# A nanobody against the helix and strand of a DUF4189 protein

The nanobody covers a surface formed by a helix, a loop and a strand of a DUF4189 domain-containing protein from Notoacmeibacter sp. The helix presents tryptophan, threonine and methionine among acidic side chains. The loop carries a lysine and an aspartate, and the strand offers a valine and further lysines.

Target sequence: MKTGLLKSAFVCCMLATGLAGITPAFAQDYYGAIAYSPERGAWGWAKDYQSQDEAEDRAMEECEQRSDGTECRVATWFRNGCGSLASGPNGWGADWGNSDWEAATKAMERCSEHSKDCKVKEKICVQQ

Starting nanobody: EVQLVESGGGLVQAGGSLRLSCVASGITISNNLLAWYRQPPGNERDWVATIAGDSTAYADSVKGRFTVSRDNAKNTLYLQMNSLEPEDTATYYCWDSDNDIWGQGTLVTVSS

The two are predicted to dock like this:
């Protein structure tokens, strides 16, 4: 009985090693989000969640804490990437990209459609 | 000791070109989000262009005429301004987002 278990355990370990050696390297999906309150100028963010809904819920919770619960909305969400928020006196914009730099430049363009003097407020990337 | 200094402004005829420089000292700007802004006489400051890494963005009013670039070896941000119009008359400022530092500005006057 004990000898058979050791042989089975040894075969299991060899199979696990063999499978680890041939499996493709696939990245797990990670989600993030940014939420924003234009009225308060407050924002929250989340990263490295395994679903969009969890990331958005966390970003909203953080925004609500910082805005005293006032007028938060999801500004952007992203999967295996980065998000950014830009704002100015008369508007805001948010977008996402494959790098924090791409997300930030796109957020600035979105903000500038609605406001002068737009500035980047946040850039955040998920783990990859 | 940390500063951004703009230069290259001046008087230019409509249709002309200028290149603005923003030299950083006391900080390294190579990995920063950098931007150009302008303030027309008697008007609000407005965004012109952003460079971050290899990504660039432009205000609609300058798209196709202005090009933002960076020389990391010289720790310098540039704005190439072509096909200048009288509406481009402004004081131009550079901004380092990561350090929240502004230059003192360089005046560009475009005459018709």
């Amino acid at each position: 009985m004990k000898t058979g278990l050791l042989k089975s355990a040894f075969v299991c370990c060899m199979l696990a090693t063999g499978l680890a050696g041939i499996t493709p390297a696939f990245a797990q999906d990670y989600y993030g989000a940014i939420a924003y309150s234009p009225e308060r100028g407050a924002w929250g963010w989340a990263k490295d969640y395994q679903s969009q809904d969890e990331a958005e819920d966390r970003a909203m919770e953080e925004c609500e804490q910082r805005s005293d619960g006032t007028e938060c909305r999801v500004a952007t969400w992203f999967r295996n990437g980065c998000g950014s928020l830009a704002s100015g006196p008369n508007g805001w914009g948010a977008d996402w990209g494959n790098s924090d730099w791409e997300a930030a430049t796109k957020a600035m363009e979105r903000c500038s459609e609605h406001s002068k003097d737009c500035k980047v407020k946040e850039k955040i990337c998920v783990q990859q | 000791e940390v500063q951004l200094v703009e230069s290259g402004g001046g008087l230019v005829q409509a249709g002309g070109s200028l290149r603005l420089s923003c030299v950083a000292s006391g900080i390294t700007i190579s990995n920063n989000l950098l931007a150009w802004y302008r303030q027309p006489p008697g008007n609000e400051r407005d965004w012109v262009a952003t460079i971050a890494g290899d990504s660039t963005a432009y205000a609609d009013s300058v798209k196709g005429r202005f090009t933002v670039s960076r020389d990391n070896a010289k720790n310098t941000l540039y704005l190439q301004m072509n096909s200048l119009e009288p509406e481009d008359t402004a004081t131009y400022y550079c901004w380092d987002s990561d350090n929240d530092i502004w230059g003192q500005g360089t005046l560009v006057t475009v005459s018709s």

Numbering runs sequentially along each chain and follows no antibody scheme. All structures are computed, and every effect comes from comparing predicted interfaces, not from measurement. Each variant is made from the best design so far, called the parent.

At the outset, the binder's framework residues Tyr37, Glu44, Arg45 and Asp46 hold the target loop, while its Trp47 and CDR2 lie along the helix. Binder Leu33, Trp95 and Trp102 meet the strand.

## CDR1 and CDR2 along the strand and helix

The double mutation L33Y/S55D is predicted to weaken binding greatly, and the starting design remains the parent. There, binder Leu33 rests against target Val120, and binder Ser55 against target Trp101 and Thr105. The variant has no reliable pose. Either the larger ring or the new negative charge near an acidic helix could be responsible.

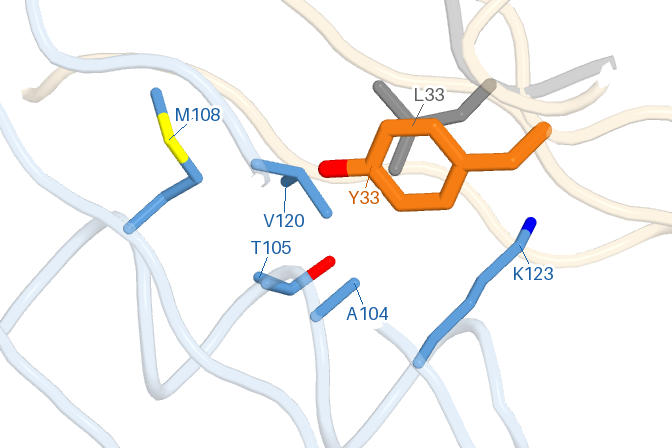
L33Y near target Met108, Val120 and Lys123, with the old side chain in gray, the new one in orange and target residues in blue. These views use one predicted model apiece and draw its polar contacts as dashes; the text goes by what most predictions agree on, which may be fewer bonds.

With L33F alone, predicted affinity decreases sharply. Phenylalanine keeps the position hydrophobic, yet the binder can no longer be placed with confidence. A rigid, flat ring may fit less well beside target Val120 than the smaller, branched leucine.

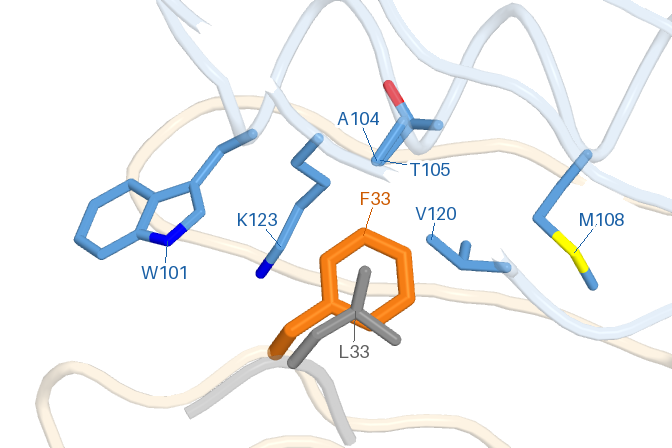
L33F among target Trp101, Met108, Val120 and Lys123.

S55R/W95I is predicted to impair binding severely. It puts a long cation where binder Ser55 meets the helix and removes the CDR3 indole that lies against target Lys119. Aromatic faces are good partners for lysine, so that loss may matter, but no dependable complex emerges and the two effects cannot be separated.

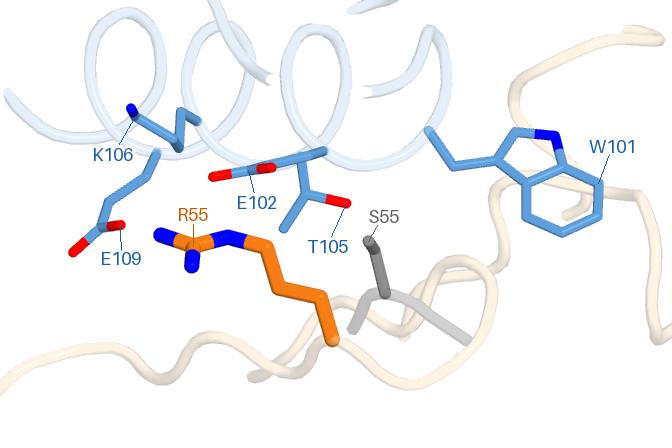
S55R beside target Trp101, Glu102, Thr105 and Lys106.

A52F brings a large decrease in predicted affinity. In the parent, the methyl group of Ala52 in CDR2 already reaches target Trp101. The variant's pose is uncertain, but a plausible reading is that there is too little room here for an added ring.

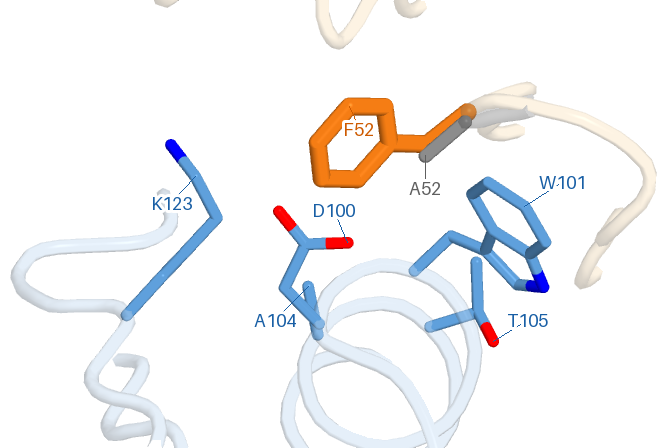
A52F with target Asp100, Trp101 and Ala104.

L33H is predicted to weaken binding markedly. A polar imidazole replaces the leucine that touches target Val120, and the binder finds no well-defined position. Tyrosine, phenylalanine and histidine differ widely in polarity, which suggests that their shared ring shape suits this CDR1 site poorly.

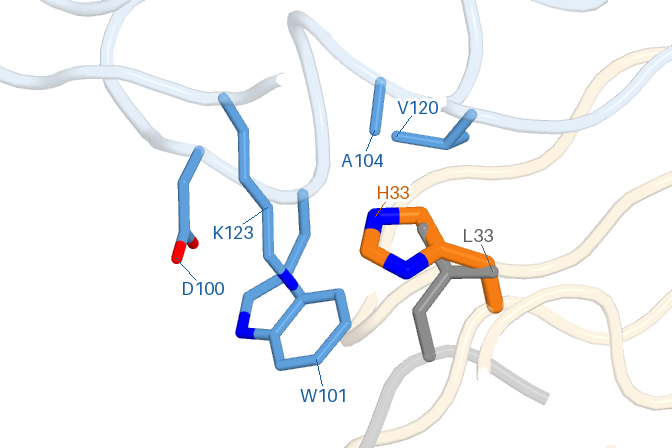
L33H near target Trp101, Val120 and Lys123.

For A57P, predicted affinity falls steeply. Binder Ala57 sits against Thr105 and Glu109 of the target helix. Proline removes a backbone NH and restricts the chain, so it may distort this part of CDR2, although there is no trustworthy pose to confirm it.

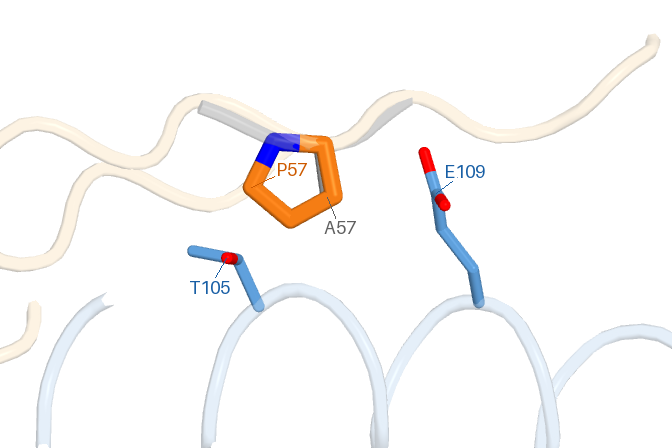
A57P laid onto the parent's pose, beside target Thr105 and Glu109.

A52L/G53F is predicted to impair binding greatly. In the parent, binder Ala52 contacts target Trp101 and Gly53 only grazes it. With both enlarged, the placement of the binder becomes uncertain. Crowding at the tryptophan is a reasonable inference, as is the loss of glycine's flexibility, and neither mutation can be singled out.

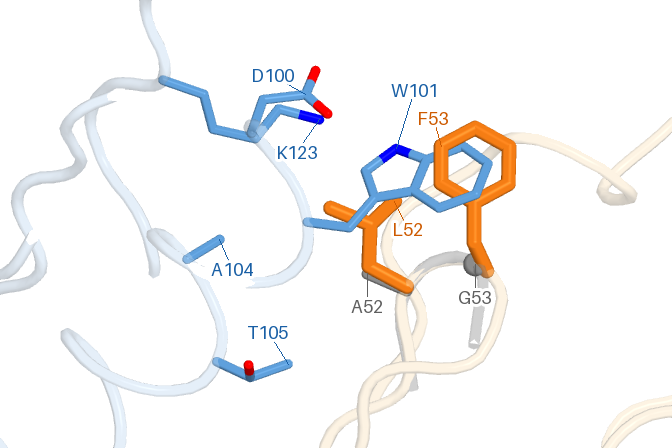
A52L/G53F laid onto the parent's pose, near target Asp100, Trp101 and Thr105.

## The middle of the helix

T50K/T56S lowers predicted affinity by a wide margin. Both CDR2 threonines lightly touch target Thr105 in the parent, and binder Thr50 also brushes target Met108. The variant yields no credible pose. Burying a lysine charge beside methionine could be costly, though the accompanying serine may also contribute.

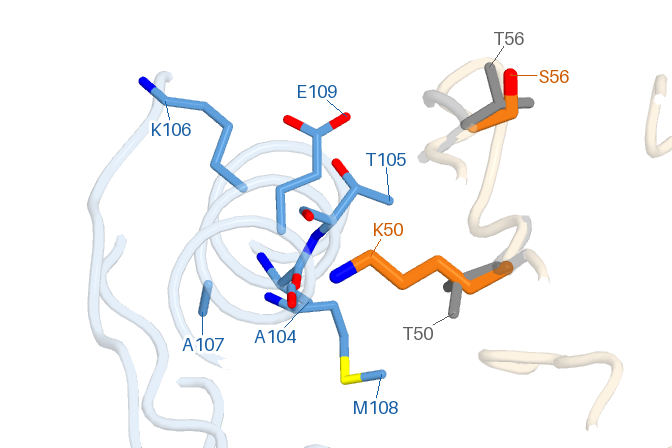
T50K/T56S laid onto the parent's pose, along target Thr105, Met108 and Glu109.

A57R is predicted to weaken binding severely. Arginine might in principle pair with target Glu109, which the parent's alanine touches, but no settled complex supports such a pair. Together with the proline result, this suggests a close-fitting site that suits a small residue with an ordinary backbone.

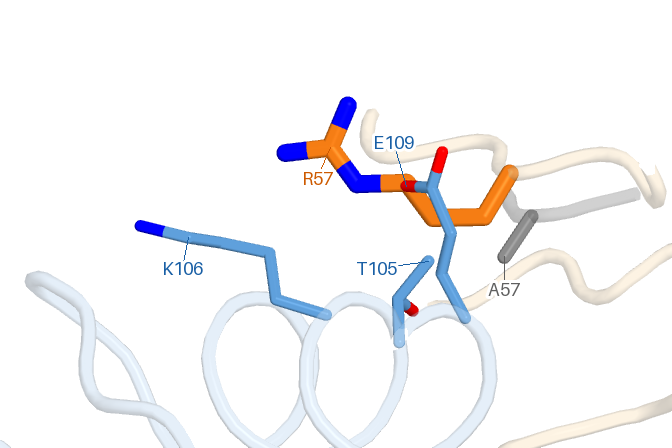
A57R with target Thr105, Lys106 and Glu109.

T50I is predicted to strengthen binding, and this variant becomes the parent. Where threonine only skims target Thr105 and Met108, binder Ile50 packs against both. Isoleucine keeps the β-branched shape while trading a hydroxyl for an ethyl group, so it probably fills a small gap with nonpolar surface that suits the methionine.

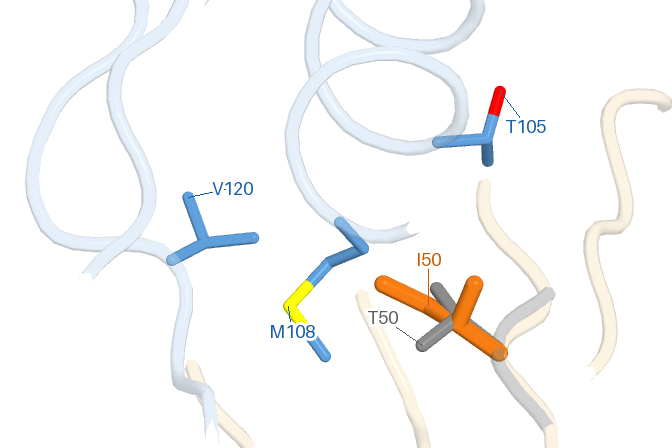
T50I beside target Thr105, Met108 and Val120.

With N32Y/T56Y, predicted affinity increases, and both mutations join Ile50 in the new parent. Binder Asn32 in CDR1 has no persistent target contact, whereas Tyr32 grazes target Trp101. Binder Tyr56 touches target Thr105 as lightly as the threonine does. Elsewhere, binder Arg45 gains a hydrogen bond between its backbone and that of target Asp117, while binder Ser55 loses its packing against target Trp101. These small changes do not clearly explain the gain, and neither tyrosine can be credited alone.

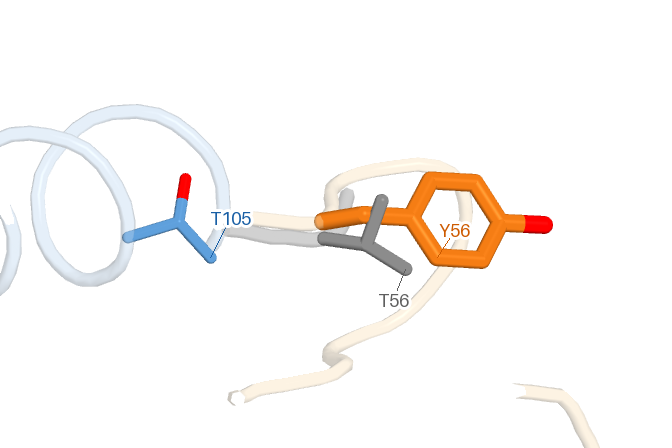
T56Y next to target Thr105.

## Around target Lys123 and Trp101

D98Y is predicted to impair binding strongly and is not retained. In the parent, Asp98 of CDR3 forms a salt bridge with target Lys123, whereas the tyrosine makes no lasting contact with the target. A new salt bridge appears between binder Asp100 and target Lys119, but it apparently cannot make up for the lost pair.

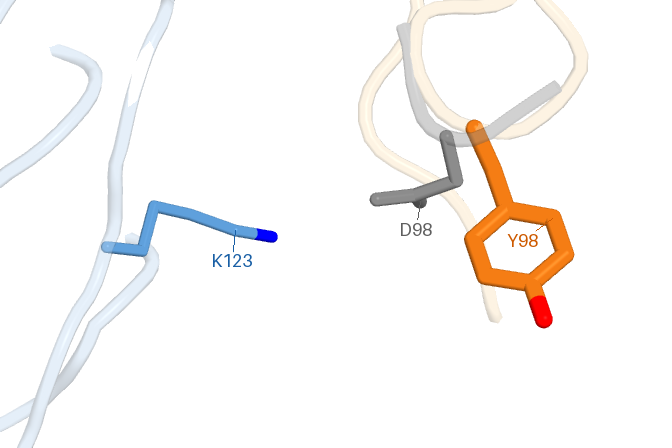
D98Y beside target Lys123.

G53Y causes a large drop in predicted affinity, leaving the parent unchanged. The tyrosine packs against target Trp101, which glycine hardly reaches, and binder Leu33 gains contact with the same ring. These added contacts do not explain the result. One possibility is that CDR2 needs a backbone conformation here that glycine adopts most easily.

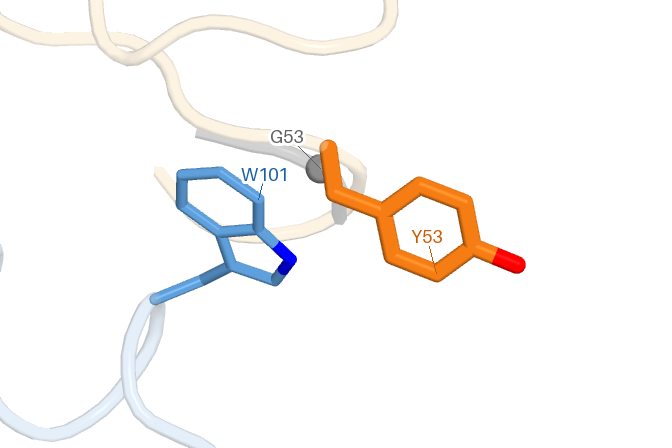
G53Y with target Trp101.

A52G is predicted to improve binding and is carried forward. Without its methyl group, binder residue 52 only brushes target Trp101, but binder Leu33 and Ser55 now both pack against that ring. Ser55 also gains a hydrogen bond to the backbone of target Glu102. Giving up one direct contact seems to let the surrounding residues settle closer to the helix, in keeping with the poor predictions for variants carrying phenylalanine or leucine here.

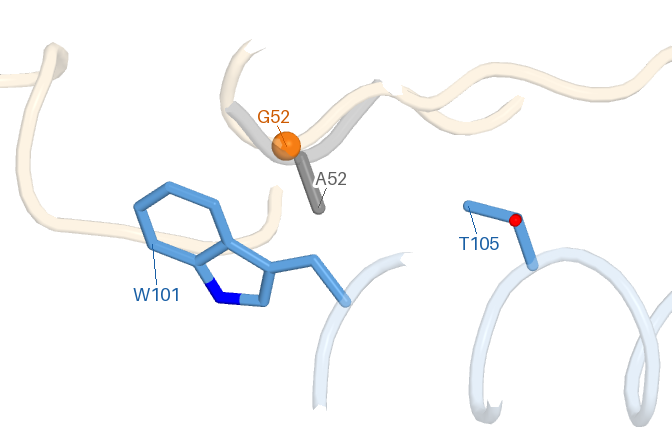
A52G near target Trp101 and Thr105.

With G52I, predicted affinity decreases greatly, so the parent keeps its glycine. Binder Ile52 contacts target Asp100, Trp101 and Lys123. Binder Leu33 exchanges target Trp101 for Lys123, and binder Ile50 gains contact with target Ala104. Farther along the helix, binder Trp47 gains a hydrogen bond to target Ser112 but loses its packing against that residue and Glu109. The added bulk appears to win local contacts at the expense of the wider fit.

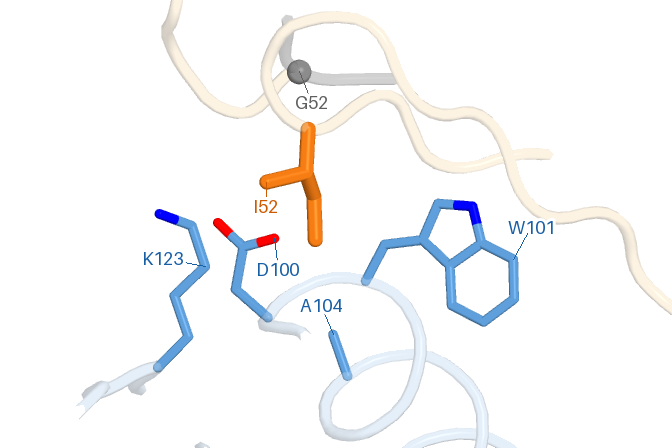
G52I with the parent laid onto the variant's pose, among target Asp100, Trp101, Ala104 and Lys123.

G52R is predicted to weaken binding sharply and is set aside. The arginine forms a salt bridge with target Asp100 and lies against Trp101, but the binder shifts. Its Leu33 loses target Trp101, and its Trp47 no longer packs against target Glu109 and Ser112. The same losses occur with isoleucine, which points to side-chain size more than charge as the difficulty.

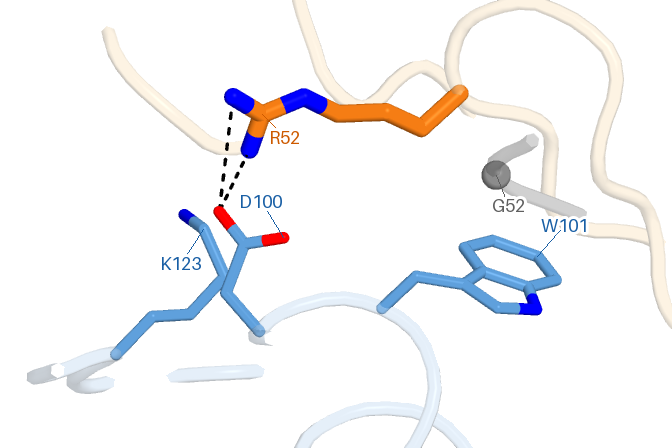
G52R beside target Asp100, Trp101 and Lys123.

## The interface as a whole

The best design carries N32Y/T50I/A52G/T56Y. It is predicted to bind far more strongly than the starting nanobody, and its interface is modelled with confidence.

Final nanobody: EVQLVESGGGLVQAGGSLRLSCVASGITISNYLLAWYRQPPGNERDWVAIIGGDSYAYADSVKGRFTVSRDNAKNTLYLQMNSLEPEDTATYYCWDSDNDIWGQGTLVTVSS

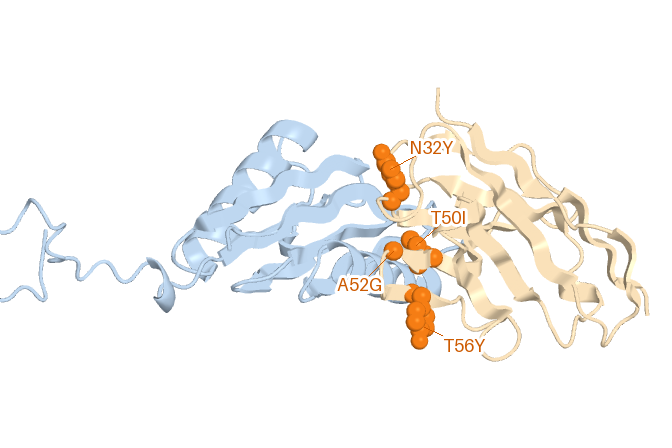
The whole final complex, with the target in pale blue, the binder in pale orange and the side chains that differ from the start as orange spheres.

Along the target loop and strand, the predictions favor a binder with complementary charges and backbone hydrogen bonds. Binder Arg45 pairs with target Asp117, binder Glu44 and Asp46 lie against target Lys116, and binder Tyr37 bonds to the backbone of target Cys118. These framework positions are never mutated, so their importance is inferred from contacts alone. Binder Trp95 and Trp102 supply aromatic surface for target Lys119, and an acidic residue at binder position 98 is favored opposite target Lys123.

Along the helix, the predictions favor a close fit. Binder position 50 suits a branched, nonpolar side chain against target Thr105 and Met108, with binder Trp47 covering the adjoining surface and binder Lys63 pairing with target Glu109. Around target Trp101, the preferred binder has glycines at 52 and 53, with Leu33 and Ser55 doing the packing. Binder position 57 does best as alanine, and the tyrosines at 32 and 56 are supported only as a pair.

The predictions argue against rings at binder position 33, bulk at 52 or 53, proline or arginine at 57, and loss of the acid at 98. Charges at 50 or 55 are also suspect, though they occur only in double mutants. On this surface, a new contact is unlikely to raise predicted affinity if it pushes the neighboring residues off the helix.